A binder for this site on the DUF86 domain-containing protein from Chromatiaceae had to solve a problem of mixed chemistry. The largely helical surface set leucine, valine and alanine side chains among arginines and acids, so covering its nonpolar patches also meant accommodating the charges beside them. None of the designs was made or assayed, and all structures and outcomes described here were computed.

The target sequence was: MTLRHQVLAEALRALDQAATRLDTSWRGLADLFPLAVEQLANLAPLELERLDALAVRYARCQDLLAPAMRALARAQLEPKADSGFLALHALMEKQGIVTSTADWERQRGLRNAVGHEYPDPSTIVDLLNGIHAETAAVLMIVERLRVAASQCCNRPGDGND

The starting design, a 72-residue minibinder, was: SEAERDYEKAVRVYQEFIRRLRKAKSKKERRRVIRKYQKKVKKLIKRAKRKGNKLLYQALLDALEFMNAIEN

The two are predicted to dock like this:
């Protein structure tokens, strides 16, 4: 197994783990969403912990997307694998893995907001509502990466010859 | 050849990293393994760049990017 294929396999393994944990939080919290500010003030401590877990799991899944996308492009022998993020995203869009730059920028913006302290409860509610609303799209990106990797590297025999 | 030997070494280093990462039993031990192998991979990156081994250099940069992403 070549180094680039090992990097892709491990990136996808880590991403799949993060996606499974995110999916669990996402499905388990469906009844709470969309949140209103007054609902946040009345949630039990356990419910607040579950919301925190959703945000953390979203951030971890998001942080693993770019390494997985680059590892995929490298395994496909794409010249643009070395390019900046915009070119990598355009390649993923061309392959149907991501849908639009605007969607991706919004999804990344939510990730970048995780972990900040916000005094205004409406800002917290907006962030959590955004994360929950965007999670399905992020999970679909993960699935498309998995499918694309299997198509790229699903060959009989081996490269050890 | 020298390029083939360098590539095989990089493969062995990365495989050892993954093996030790999966053995780690605590957050602290995991972070220690990641940092140890980031250092090793950075040395291999410098050599691959110096020797003009572009394919190895690129793969090692991707490995480092992954290591950085899982460090937290």
């Amino acid at each position: 197994m070549t180094l680039r294929h090992q990097v892709l396999a491990e990136a996808l393994r880590a991403l799949d783990q993060a996606a499974t944990r995110l999916d669990t939080s996402w499905r388990g919290l469906a009844d709470l969403f969309p949140l209103a500010v007054e609902q946040l003030a009345n949630l039990a401590p356990l419910e607040l912990e579950r919301l925190d877990a959703l945000a953390v799991r979203y951030a971890r899944c998001q942080d693993l997307l770019a390494p997985a996308m680059r590892a995929l492009a490298r395994a496909q022998l794409e010249p643009k694998a070395d390019s900046g993020f915009l070119a990598l995203h355009a390649l993923m869009e061309k392959q149907g893995i991501v849908t639009s730059t605007a969607d991706w920028e919004r999804q990344r913006g939510l990730r970048n907001a995780v972990g900040h302290e916000y005094p205004d409860p409406s800002t917290i509610v907006d962030l959590l509502n955004g994360i929950h609303a965007e999670t399905a799209a992020v999970l679909m990106i993960v699935e498309r990466l998995r499918v694309a990797a299997s198509q790229c590297c699903n060959r009989p025999g081996d490269g050890n010859d | 050849s020298e390029a083939e030997r360098d590539y095989e070494k990089a493969v062995r280093v990365y495989q050892e990293f993954i093996r030790r990462l999966r053995k780690a039993k605590s957050k602290k031990e995991r972070r220690r393994v990641i940092r140890k192998y980031q250092k090793k991979v950075k040395k291999l990156i410098k050599r691959a760049k110096r020797k003009g081994n572009k394919l190895l250099y690129q793969a090692l940069l991707d490995a480092l990017e992954f290591m950085n992403a899982i460090e937290n």

Binder helix 1 lay along the target from T2 to R13. Binder helix 3 reached the same stretch, along with the target's P67, R70, R74 and D82. Each trial altered the binder and was compared with the parent sequence, meaning the best design up to that point.

Trial 1 combined Y7→V + E65→I. Y7 had rested against the target's T2 and L3 and hydrogen-bonded to the L3 backbone, while E65 had touched target P67 and formed a salt bridge with R70. The pair ranked far worse, and no reliable bound arrangement emerged. Neither new side chain could make polar bonds, but the damage could not be assigned to either alone.

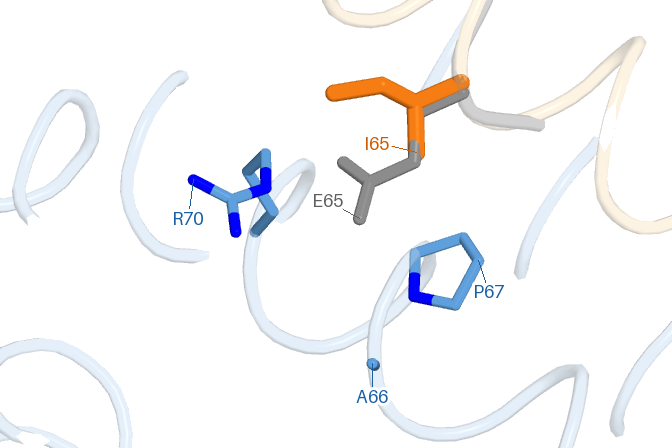
E65→I beside target A66, P67 and R70, with the old side chain in gray, the new one in orange and target residues in blue. Dashes in these pictures mark polar contacts in a single prediction; only those that persist from model to model count as bonds in the text.

Trial 2 made the substitution D62→W in helix 3, where the aspartate had lain against target R70 and paired with R74. It was expected to reduce affinity sharply. The complex could not be modelled with confidence, probably because a bulky, neutral indole had replaced a small acid between two arginines.

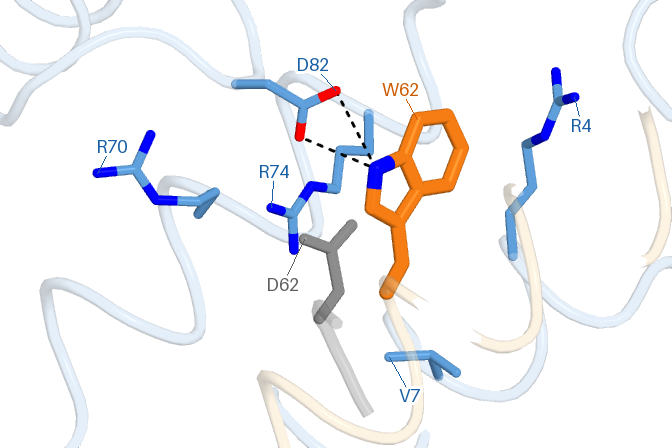
D62→W with target R4, V7, R70, R74 and D82.

In trial 3, A63→I + F66→Y, the alanine had only grazed target V7, and the phenylalanine had covered target E10, A11 and A14. The variant was far inferior by the score and had no dependable placement. Both substitutions added bulk, so crowding was plausible at either position.

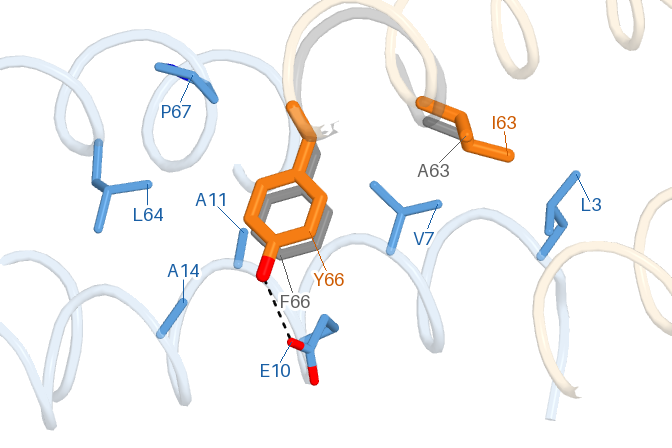
F66→Y + A63→I with target L3, V7, E10, A11, A14, L64 and P67.

Trial 4, A69→G, removed a methyl group that had lightly touched target D63, L64 and P67. The design ranked far worse, leaving the binding mode uncertain. Such faint contacts hardly explained the loss, although glycine may have loosened helix 3.

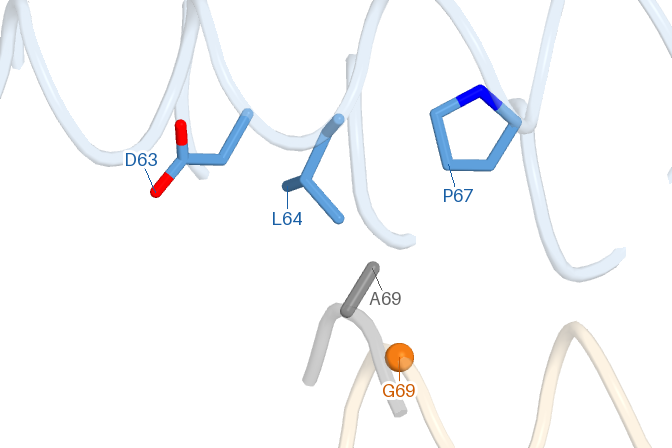
A69→G near target D63, L64 and P67.

Trial 5 reversed a charge with R22→E. This helix 1 arginine had formed a salt bridge with target E10 while lying against the similarly charged R13. A large reduction in affinity was expected, and no convincing complex was obtained. Exchanging attraction to E10 for repulsion probably outweighed any benefit of an acid near R13.

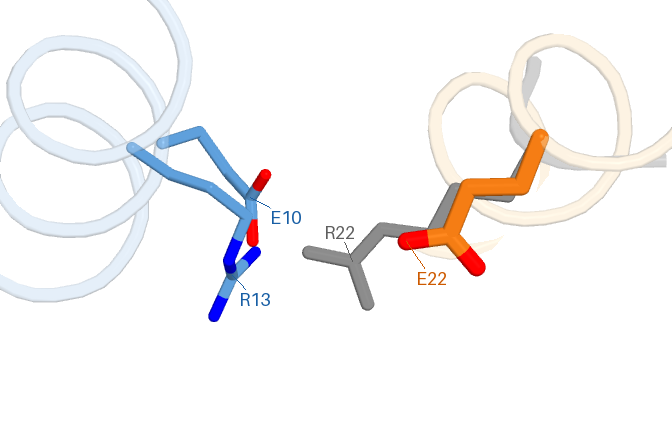
R22→E opposite target E10 and R13.

Trial 6, A69→L, enlarged the alanine at the edge of target D63, L64 and P67. It ranked far worse, again without a trustworthy pose. Since leucine favors helices, flexibility could not explain both results at position 69; the site seemed to suit a side chain of about alanine's size.

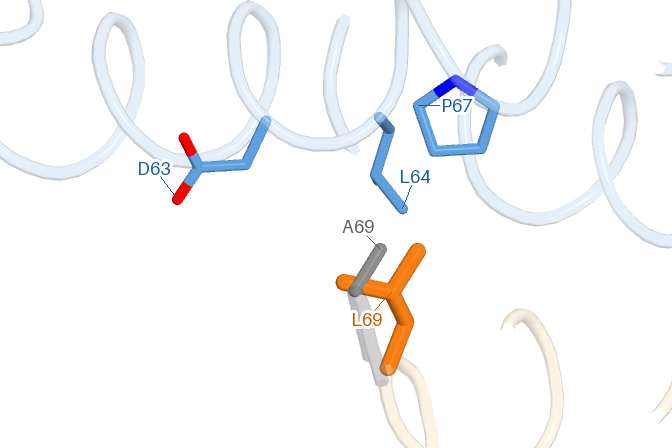
A69→L near target D63, L64 and P67.

Trial 7 introduced A63→L where the methyl group had just reached target V7. By the score it was far inferior, and its position on the target was unresolved. Together with the isoleucine in trial 3, this suggested that sparse contact did not mean spare room.

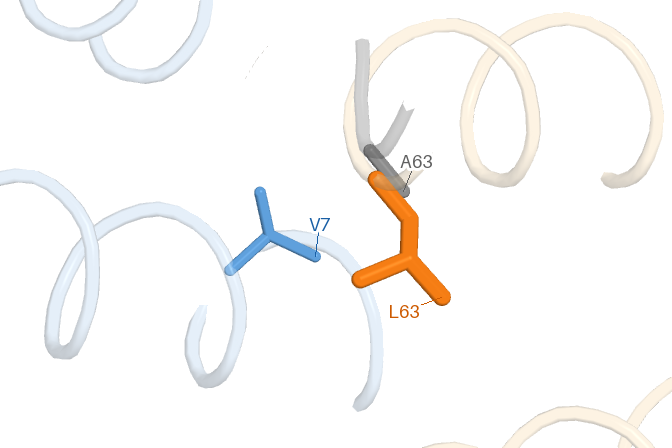
A63→L facing target V7.

Trial 8 paired R22→H + F66→Q, replacing the salt-bridge partner of target E10 and the ring over target E10, A11 and A14. The design ranked worse. H22 hydrogen-bonded to target E10 and R13, while Q66 touched V7 and E10 and bonded to the V7 backbone. Binder D62 and E65 gained salt bridges to target R4 and R74, respectively, but D62 also approached the acidic D82, and binder Q58 lost its contacts with R74 and D82. The new polar bonds apparently did not repay the combined losses.

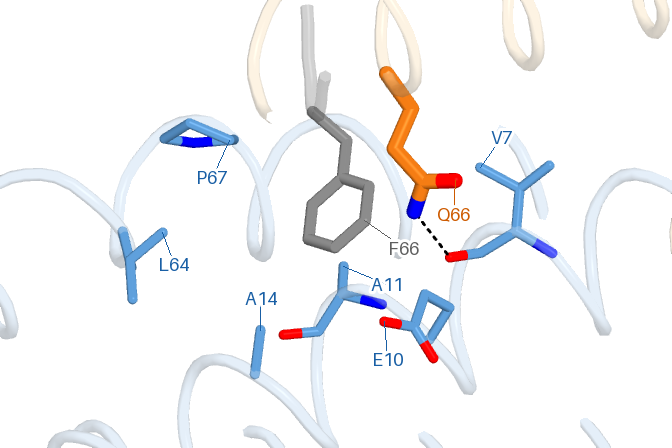
F66→Q with target V7, E10, A11, A14, L64 and P67.

Trial 9, Y14→F, removed the hydroxyl from a helix 1 ring that had sat on target L3, Q6 and V7. The substitution was expected to enhance affinity greatly and entered the parent sequence. F14 kept those contacts and reached target E10, while binder E65 settled against target R70. The hydroxyl had made no hydrogen bond to the target, so removing it probably avoided the cost of burying a polar group and let the ring fit more closely.

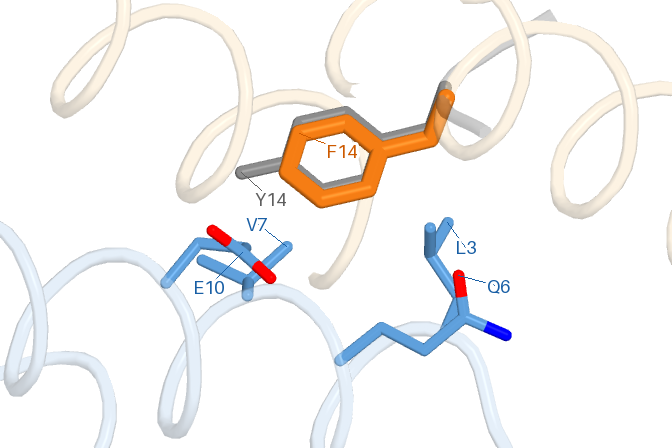
Y14→F against target L3, Q6, V7 and E10.

Trial 10 made V11→I + Q15→R, at residues that had touched target L3 and Q6, respectively. It was inferior by the score. Both larger side chains kept the same partners, so the contacts offered no explanation.

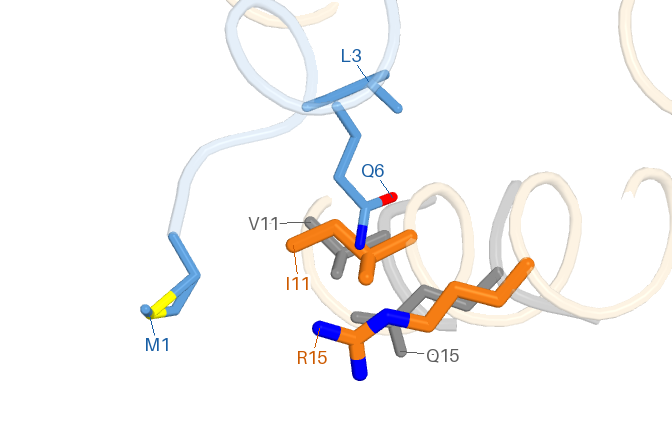
V11→I + Q15→R with target M1, L3 and Q6.

Trial 11, Y7→E, replaced the tyrosine that had contacted target T2 and L3 and bonded to the L3 backbone. It ranked better and was carried forward. E7 no longer lay against L3 but kept the T2 contact and the hydrogen bond, while binder V11 gained contact with target T2 and binder A59 with R4. A slimmer hydrogen-bond acceptor may have fitted better at the start of the target helix, where backbone NH groups are typically exposed.

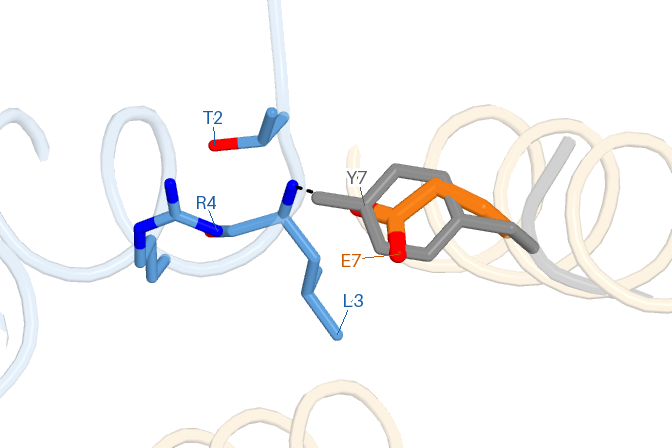
Y7→E beside target T2, L3 and R4.

Trial 12 reversed the neighboring charge with E8→R, at a position without persistent target contact. The ranking was essentially unchanged, and the parent sequence was retained. The arginine found no lasting partner either, consistent with a position outside the interface.

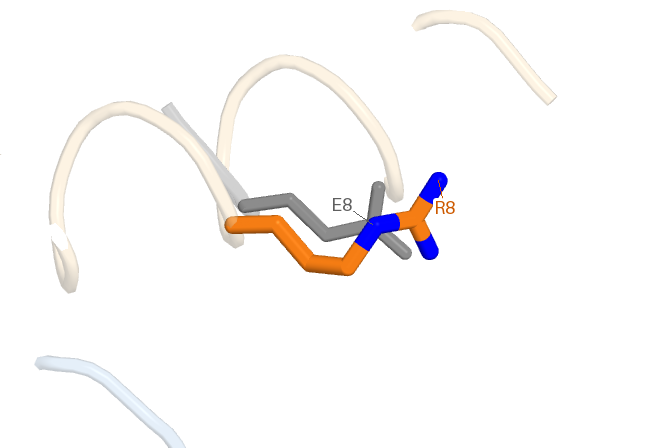
E8→R, with no target residue close enough to be drawn.

Trial 13, N72→H, changed the binder's C-terminal residue, which had brushed target R60 and D63. Affinity was expected to stay about the same, and the substitution was not adopted. The H72 backbone hydrogen-bonded to R60, but a bond from a potentially mobile chain end may have been worth little.

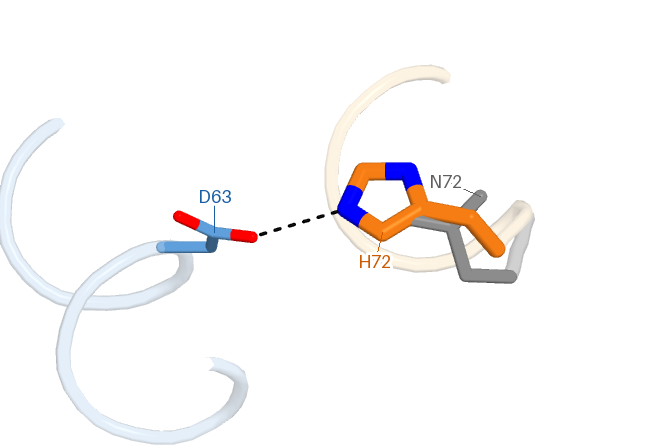
N72→H near target D63.

Trial 14 joined Q58→G + I70→L in helix 3. Q58 had lain against target R74 and D82 and hydrogen-bonded to both, whereas I70 had scarcely reached target L64. The pair was superior by the score, and both joined the parent sequence. G58 bonded to R74 through its backbone, and L70 lightly touched target A14, R60 and L64. Binder F66 gained contact with L64, while binder R22 stopped resting on target R13. Helix 3 may have seated more favorably, although the separate contributions were unknown.

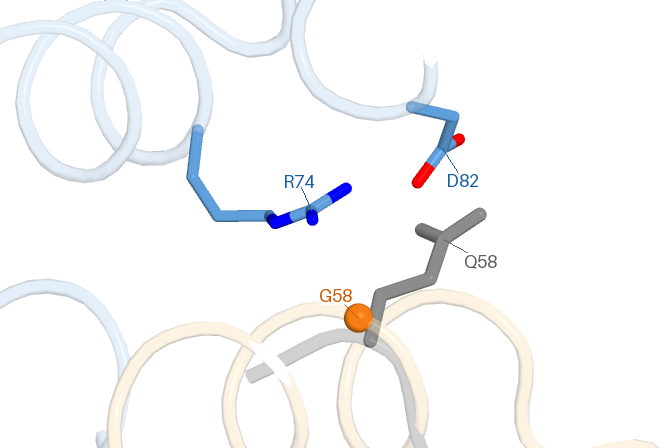
Q58→G beside target R74 and D82.

In trial 15, L55→H replaced a leucine in marginal contact with target R4 and L77. It ranked level with the parent sequence and was set aside. Histidine made no sustained contact, suggesting that this edge contributed little.

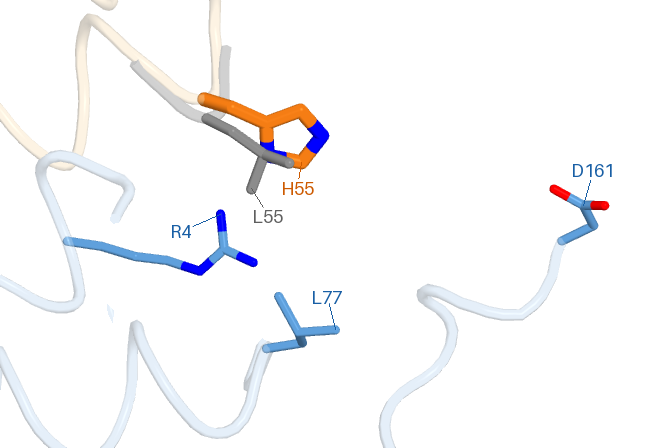
L55→H with target R4, L77 and D161.

Trial 16, F66→V, shrank the side chain that by then covered target E10, A11, A14 and L64. The score barely distinguished it from the parent sequence, so F66 stayed. Valine only skimmed target V7, A11 and P67, while binder L55 gained contact with target R4. Despite its broad footprint, the ring appeared dispensable in this background, which cautioned against blaming position 66 for trials 3 and 8.

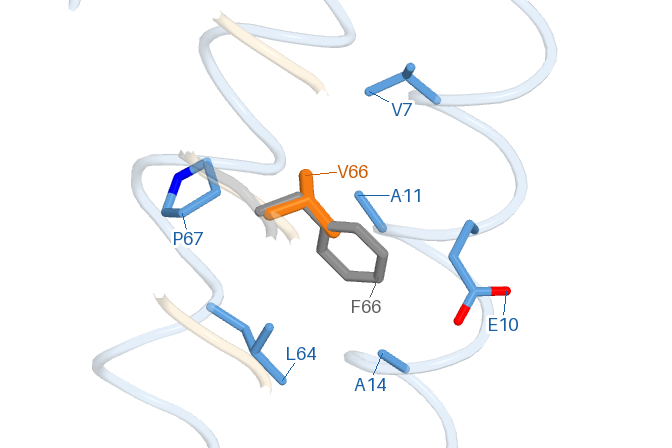
F66→V with target V7, E10, A11, A14, L64 and P67.

Trial 17 combined E7→Q + N72→D. E7 had touched target T2 and bonded to the L3 backbone, and N72 had been close to target R60 and D63. Little change in affinity was expected, and neither substitution was kept. Q7 preserved both interactions, while D72 placed an acid near D63. Unless the effects cancelled, hydrogen bonding mattered more than charge at position 7.

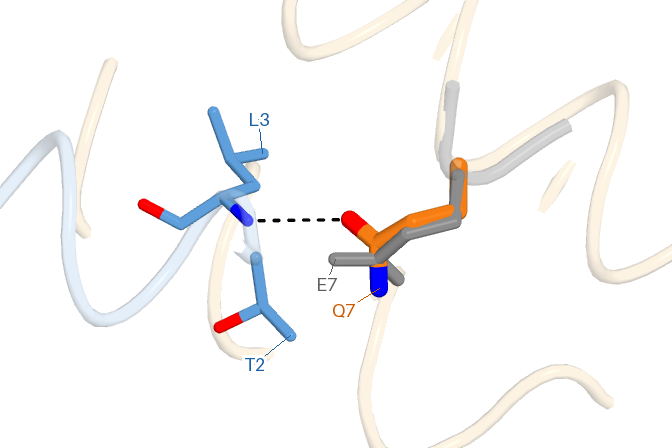
E7→Q beside target T2 and L3.

Trial 18, E65→P, replaced the glutamate that had rested on target P67 and paired with R70. The variant ranked worse. Proline retained only a faint P67 contact, and binder F66 lost target L64. The missing salt bridge, also absent in trial 1, was a likely cause, perhaps compounded by proline distorting helix 3.

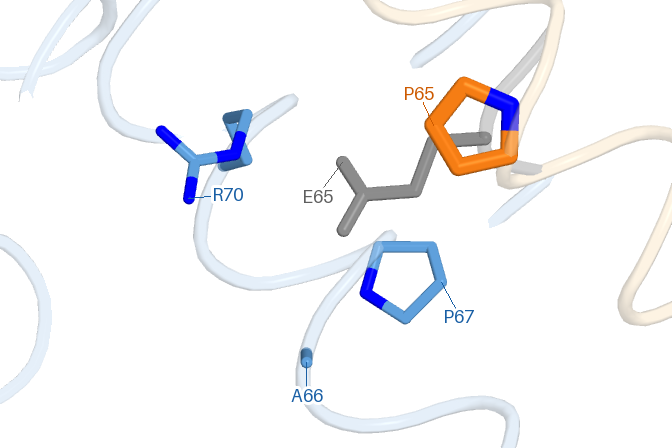
E65→P with target A66, P67 and R70.

Trial 19 made Q15→K at the residue lying against target Q6. It ranked about equally and was not retained. Lysine kept that contact, and binder R22 again met target R13. Positive charge at position 15 thus seemed tolerable, though the cause of the loss in trial 10 remained unsettled.

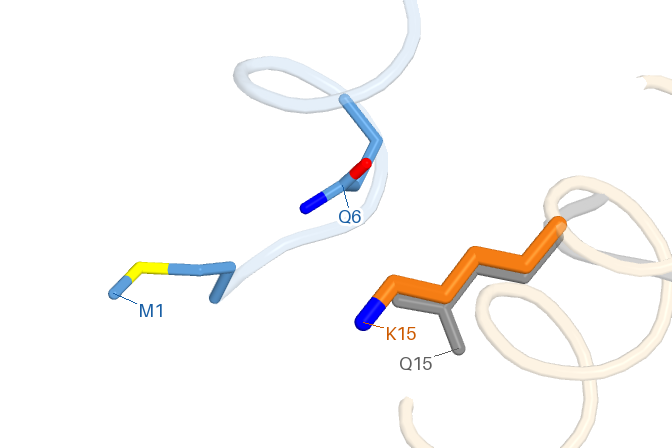
Q15→K near target M1 and Q6.

The best design carried Y7→E + Y14→F + Q58→G + I70→L. It ranked far better than the start, and its interface was modelled with confidence.

Its sequence was: SEAERDEEKAVRVFQEFIRRLRKAKSKKERRRVIRKYQKKVKKLIKRAKRKGNKLLYGALLDALEFMNALEN

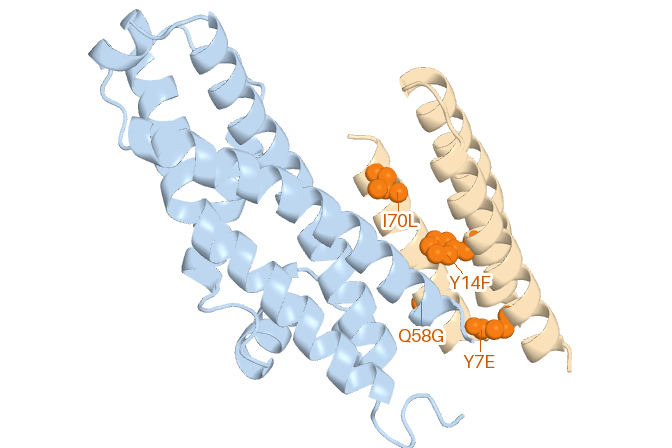
The final complex, with the target in pale blue, the binder in pale orange and side chains that differ from the start as orange spheres.

The predictions favored a nonpolar center bordered by matched polar groups. Binder F14, a ring without a hydroxyl, covered target L3, Q6, V7 and E10, while binder V11, L56, A59 and L60 surrounded target L3. Binder position 7 suited a slim hydrogen-bond acceptor for the L3 backbone. Charge pairing favored arginine at binder position 22 for target E10, and acids at 62 and 65 for target R74 and R70. Glycine at 58 and leucine at 70 were favored as a pair, and position 66 accepted either phenylalanine or valine.

The changes to avoid, by these predictions, were larger side chains at binder positions 63 and 69, glycine at 69, an acid at 22, tryptophan at 62 and proline at 65. Binder positions 8, 15, 55 and 72 offered more freedom. The size of a footprint was a poor guide to importance, since two alanines that hardly touched the target were among the least tolerant residues tried.